Student: The target is the XisI protein from Cyanophyceae: MTKSSNYRQIIKKLLTGYYEMAVQGSINLNKIELDKLETDERLAFDEERDQYLWFCSGWEGKNRVRHINMYLQIKDSKIWVEEDNTDLWVVDDLLAAGIPKQDIVLGFHHPSKRAFTEFAPV

The starting design is a 68-residue minibinder: RLYSDEQGNYLSRIILVQLAFQKGISEEKAKEALKLRKEKREELKKKGFKPTKEEAKEIMEEIVKKVQ

Co-folded model of the target and the binder:
Amino acid sequence: MTKSSNYRQIIKKLLTGYYEMAVQGSINLNKIELDKLETDERLAFDEERDQYLWFCSGWEGKNRVRHINMYLQIKDSKIWVEEDNTDLWVVDDLLAAGIPKQDIVLGFHHPSKRAFTEFAPV
Amino acid sequence: RLYSDEQGNYLSRIILVQLAFQKGISEEKAKEALKLRKEKREELKKKGFKPTKEEAKEIMEEIVKKVQ
């Protein structure tokens, strides 16, 4: 198994698990807050271009819900965390899956900030 | 942002409730966790403090621990 093939499997597994958690969590929150959520959680995996998204859309009452929860890509054999708008901190799960810090890029940081992290700048 | 905008507020509540239920916490205690989260969010807004992504996870874990 190549490094990038391994990383694809890890990313798909993590995002699918988060997606399943969010689907169940929205059901449970609706029980507590009396069916306010009319939202859909979505996965979109483009394995040809190594683009991996977990996103949502819908309504909470009259409020529009639409945002990217997580966006990861594989570029130059490294995992780029482009968005993590969750309390889950996907980097911890990537490290626990055995991905070394030098193969993780915090894409949500401006390039000038990446040199001051433990992760790869590129 | 998890504690400063509407999109983050939506998802944080979903995740908090599901993590509470996965730990076997009652529906009543999950409501308490949501209340604690709302109070924390208001506290941070009042101080103008924007937690990092890692700090947001720590705050969520602290809230779950308080209702266990």
């Amino acid at each position: 198994m190549t490094k990038s093939s391994n990383y694809r499997q890890i990313i798909k597994k993590l995002l699918t698990g988060y997606y399943e958690m969010a689907v169940q969590g929205s059901i449970n929150l609706n029980k507590i807050e009396l069916d306010k959520l009319e939202t859909d959680e979505r996965l979109a995996f483009d394995e040809e271009r190594d683009q991996y998204l977990w996103f949502c859309s819908g309504w909470e009452g009259k409020n529009r819900v639409r945002h990217i929860n997580m966006y990861l890509q594989i570029k130059d054999s490294k995992i780029w965390v482009e968005e993590d708008n969750t309390d889950l901190w996907v980097v911890d799960d990537l490290l626990a899956a055995g991905i070394p810090k030098q193969d993780i890029v915090l894409g949500f940081h401006h390039p000038s900030k990446r040199a001051f992290t433990e992760f790869a700048p590129v | 942002r998890l504690y400063s905008d509407e999109q983050g507020n939506y998802l944080s509540r979903i995740i908090l409730v599901q993590l509470a239920f996965q730990k076997g916490i009652s529906e009543e205690k999950a409501k308490e966790a949501l209340k604690l989260r709302k109070e924390k969010r208001e506290e941070l807004k009042k101080k103008g403090f924007k937690p990092t992504k890692e700090e947001a996870k720590e705050i969520m874990e602290e809230i779950v621990k308080k209702v266990q």

How does it sit?

Tutor: All structures and binding effects here are computed predictions, not measurements. The binder's first helix lays L11, I14, I15 and V17 against a largely nonpolar surface that includes target A22, L29, W54 and L88. Its second helix touches target I32, and its third meets the target loop around D87 and W89.

Student: What happens with Y10F and K31R in the binder?

Tutor: Computed binding goes down. Binder Y10 packs against target L37 and C56 and hydrogen-bonds to T39 and E41. Phenylalanine lacks the hydroxyl and touches only target E60, so the polar tip may be what positions the ring. Binder R31 adds a hydrogen bond to the backbone of target I32, but we keep the starting design as the parent sequence.

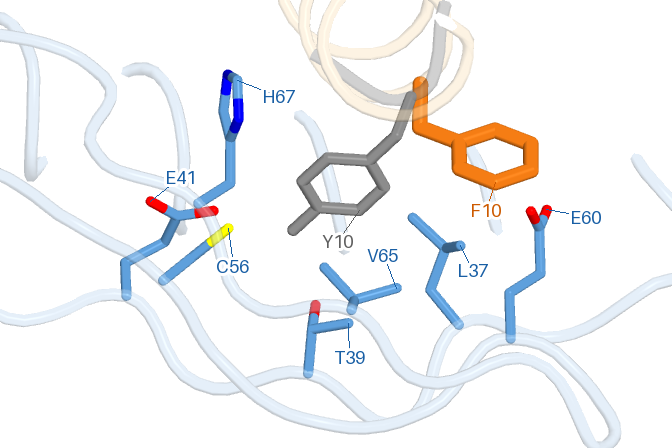
Y10F near target T39, E41 and E60, with the old side chain gray, the new one orange and target residues blue. Throughout, dashed lines are the polar contacts of just the one model drawn; only those that persist from model to model count as bonds in the text.

Student: And L11F, F21L and K57H?

Tutor: That candidate comes out behind in the prediction. Binder L11 nestles against target W54, N69 and T86, whereas phenylalanine only grazes D87, perhaps being too bulky for the site. Binder H57 reaches the backbone of target D87 but loses lysine's salt bridge to D92. Position 21 still touches target N28.

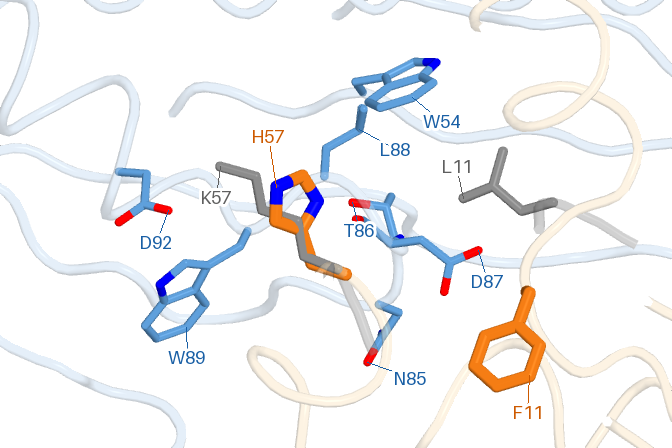
K57H and L11F with target W54, T86, D87 and D92.

Student: How about L2I, Y3L and F21W?

Tutor: It scores far below the parent sequence. Binder L2 rests on target N85, T86 and D87, but neither I2 nor L3 holds a steady contact. Binder W21 keeps target N28. Elsewhere, binder R13 loses its salt bridge to target E33, so the disturbance seems to extend along the helix.

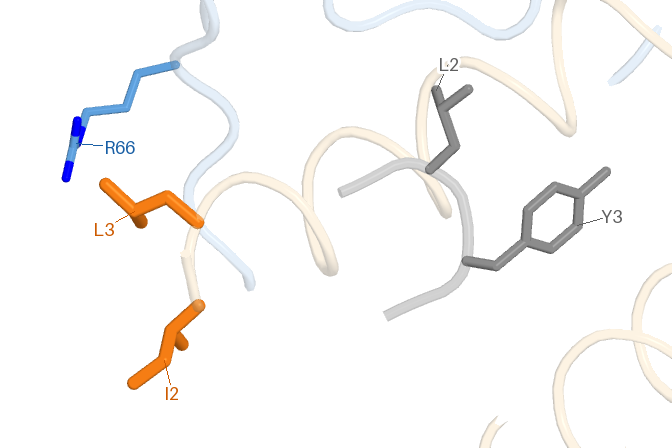
L2I and Y3L near target R66, with the old binder laid onto the new pose.

Student: What do Y3H and E6Q do?

Tutor: They are predicted to be harmless, with no real gain, so the parent sequence stays. Neither position grips the target before or after. Binder L2 lets go of target N85 and T86, which suggests those contacts are dispensable.

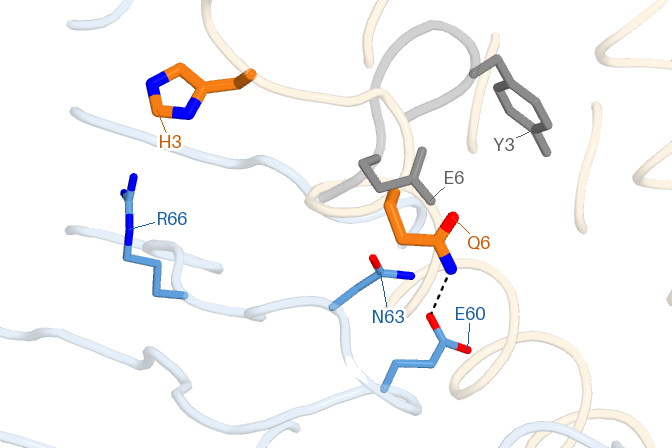
Y3H and E6Q near target E60, N63 and R66, with the old binder overlaid on the new pose.

Student: What about Q7S with A30V?

Tutor: Computed binding is about level, and neither is kept. The shorter S7 still touches target H67 but loses glutamine's hydrogen bond to the R66 backbone. Binder V30 packs against target I32, which alanine only brushes, while binder V17 loses that contact. Gains and losses may cancel.

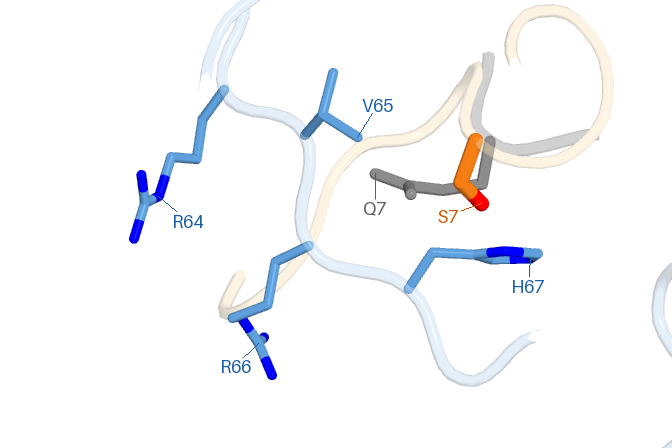
Q7S beside target R66 and H67.

Student: And G8Y with M60R?

Tutor: This candidate comes out far ahead in the prediction and becomes the parent sequence. Binder M60 merely lies against target D87, whereas arginine forms a salt bridge, a natural match for an acidic side chain. Binder Y8 has no steady contact, though replacing glycine could stabilize the helix, and binder Q7 gains a hydrogen bond to target N69. The replacements arrive together, so the credit can't be divided.

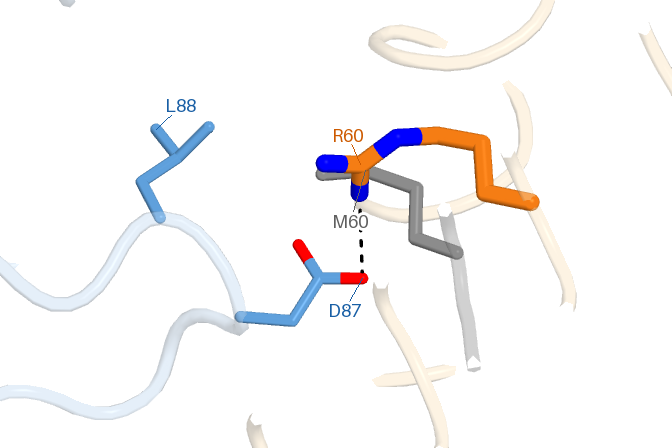
M60R beside target D87 and L88.

Student: How do R13Y, E27H and L34S fare?

Tutor: Computed binding drops sharply, and the binder has no reliable placement. In the parent sequence, R13 pairs with target E33 and E60, E27 touches target I32, and L34 covers target L29 and I32. Removing both a positive charge and a greasy side chain plausibly loosens this region.

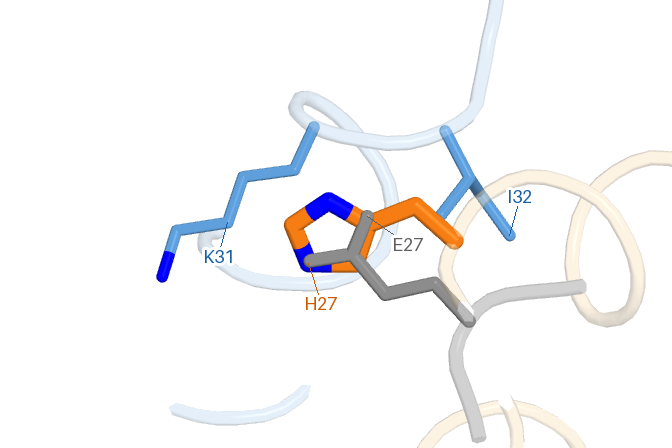
E27H near target K31 and I32.

Student: What about L11T, I15R and R60N?

Tutor: They are predicted to be very harmful together. The smaller T11 loses leucine's packing against target W54 and T86, and binder N60 gives up the salt bridge to target D87. Binder R15 bridges to D87 instead and still touches target L88, as isoleucine does. Supplying the charge from there apparently can't make up for the rest.

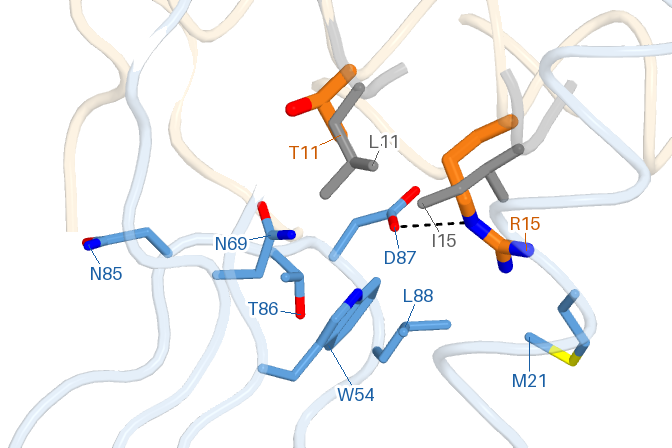
I15R and L11T with target W54, T86, D87 and L88.

Student: And Y10R, L19I and K57F?

Tutor: The candidate scores below the parent sequence. Binder R10 keeps target L37 and C56 and forms a salt bridge with E41, but loses tyrosine's contacts with T39, V65 and H67. Positions 19 and 57 have little or no contact before or after, so the contacts don't settle which replacement is responsible.

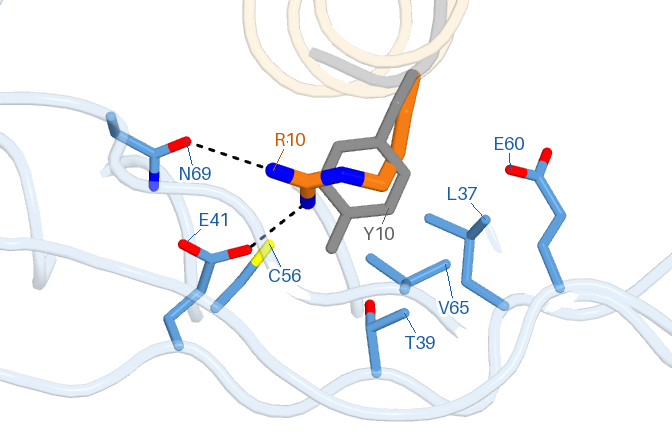
Y10R among target L37, E41, C56 and N69.

Student: What comes of E6A, I15Q and A30G?

Tutor: This one falls far behind in the prediction, with no dependable binding arrangement. In the parent sequence, E6 touches target H67 and I15 packs against target L88. Polar glutamine may be a poor partner for that leucine, and glycine could weaken the binder's second helix.

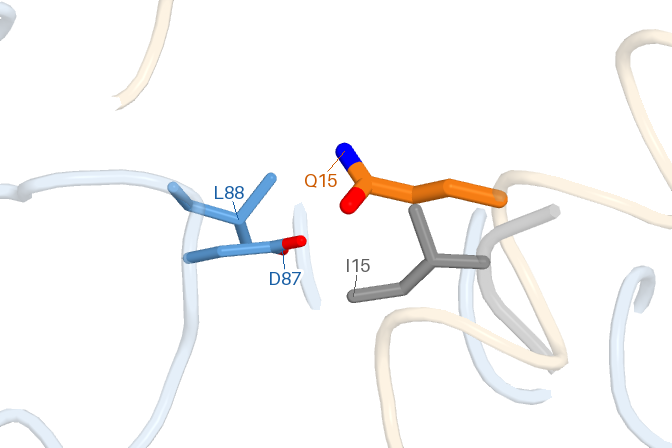
I15Q near target D87 and L88.

Student: How about F21K and E54K?

Tutor: Computed binding goes down. Binder K21 keeps phenylalanine's contact with target N28 and adds a hydrogen bond, but brings a positive charge near target K31. Binder K54 picks up target W89, while its neighbour K53 loses a salt bridge to target D84. Repulsion and that loss may outweigh the additions.

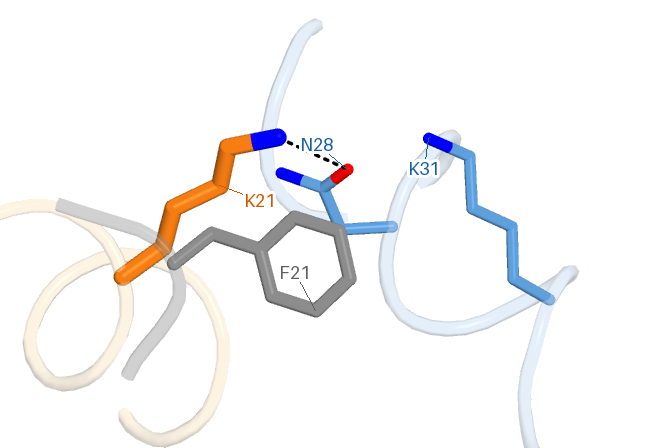
F21K beside target N28 and K31.

Student: And Q7M, Y10M and A56L?

Tutor: They are predicted to be harmful. The methionines keep some packing, but the hydrogen bonds vanish: from binder 7 to target I68 and N69, and from binder 10 to target T39 and E41. This patch seems to want polar partners. Binder L56, like alanine, only skims target D87.

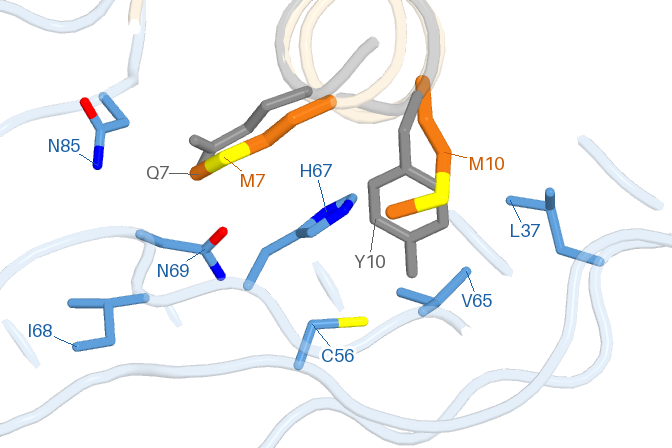
Y10M and Q7M with target L37, V65, H67 and N69.

Student: What about Y10R, F21K and E54K together?

Tutor: That candidate scores above the parent sequence and takes its place. Binder R10 keeps tyrosine's contact with target L37 and a hydrogen bond to T39, and now reaches S26 and forms a salt bridge with D35. Binder K21 touches target N28, still near K31, and binder K54 lies against target W89.

The two lysines alone come out behind, so Y10R makes the difference in this setting. Alongside L19I and K57F, the arginine pairs with target E41 instead and the candidate scores lower. Its value appears to depend on its company.

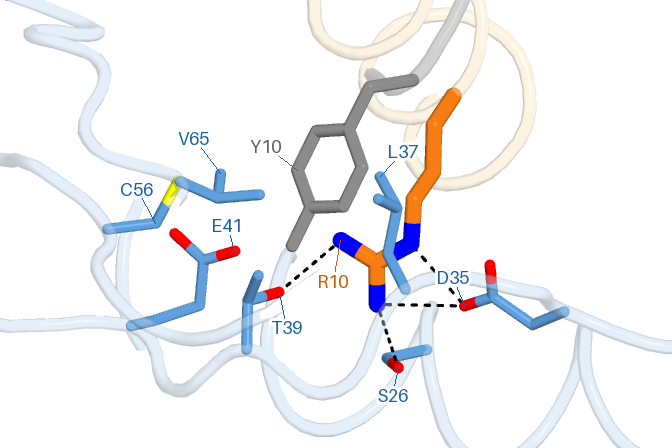
Y10R with target S26, D35, L37 and T39.

Student: What do K21Q and K53E do?

Tutor: Computed binding goes down steeply. Binder Q21 hydrogen-bonds to target N28 and removes the like charge near K31, which looks benign. But binder E53 loses lysine's hydrogen bond to the target D84 backbone and its packing against F108, keeping only W89. An acid in this acidic neighbourhood is the likelier cause, though it isn't tested alone.

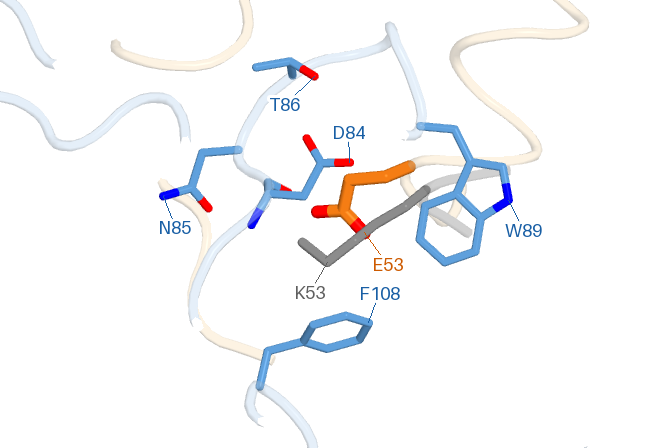
K53E near target D84, W89 and F108.

Student: And R13T, I15A and L34I?

Tutor: They come out behind in the prediction. Binder T13 loses the salt bridge to target E33, A15 hardly reaches target L88, and I34 loses leucine's hold on target L29, I32 and E33. Even an isomer of leucine may lack the right shape there.

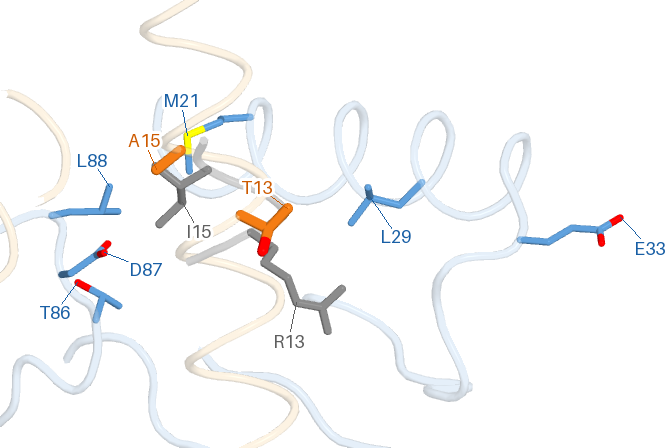
I15A and R13T with target L29, E33 and L88.

Student: How does N9D with I25V fare?

Tutor: It scores far below the parent sequence. Neither position has a steady target contact before or after, so direct contacts don't explain it. Elsewhere, binder R10 loses target T39 and binder K53 loses target F108. Added negative charge facing an acidic target is one possible reason.

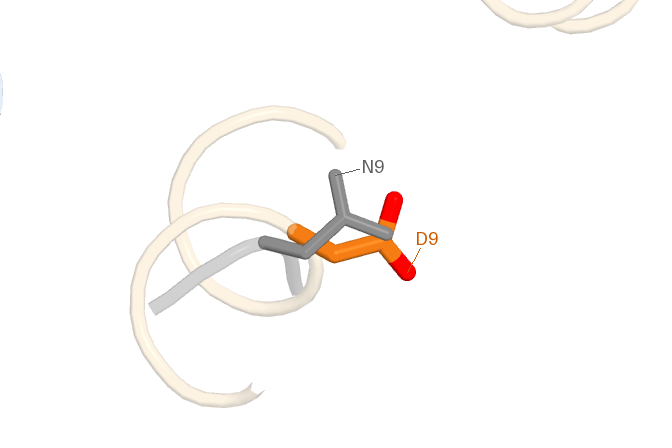
N9D, with no target residue close enough to be drawn.

Student: What about K21N and A56P?

Tutor: The pair is predicted to be strongly harmful. Binder N21 still touches target N28, but P56 loses alanine's packing against target D87, and binder K53 comes away from target D84 and W89. Proline lacks the backbone hydrogen a helix needs, so it may distort the third helix.

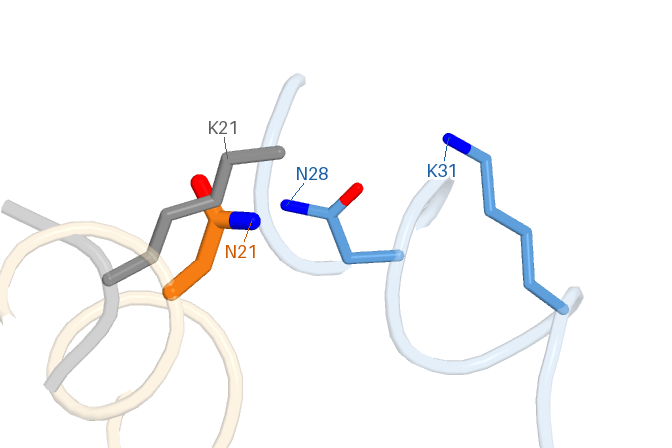
K21N beside target N28 and K31.

Student: Which design is best overall?

Tutor: The one carrying G8Y, Y10R, F21K, E54K and M60R, which comes out far ahead of the start, with a confidently predicted interface: RLYSDEQYNRLSRIILVQLAKQKGISEEKAKEALKLRKEKREELKKKGFKPTKKEAKEIREEIVKKVQ

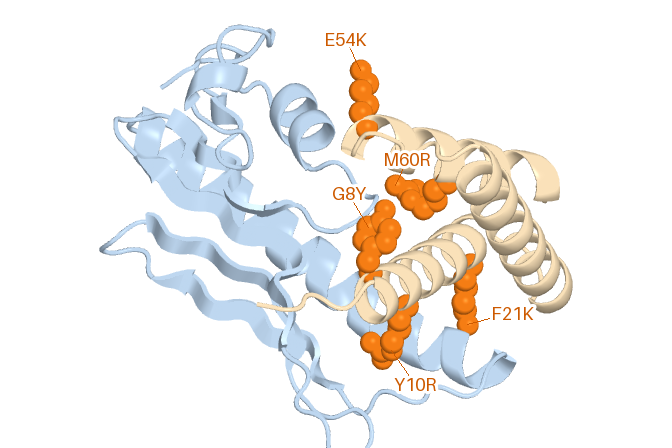
The final complex, with the target pale blue, the binder pale orange and side chains that differ from the start as orange spheres.

Student: So what does this target want from a binder?

Tutor: The predictions favor a nonpolar core, though most evidence comes from grouped replacements: binder L11 against target W54, I15 against L88, and L34 against L29 and I32. Binder I14, V17 and Q18 also sit firmly in the interface but are never varied.

Around that core, they favor positive side chains: binder R13 for target E33, R60 for D87, K57 for D92, and K53 by D84 and F108. Position 10 seems to need a long side chain with a polar tip, either tyrosine or, in the right setting, arginine.

They disfavor resizing L11, shrinking I15 or making it polar, removing hydrogen bonding at 10, adding acids at 9 or 53, and putting proline in the third helix.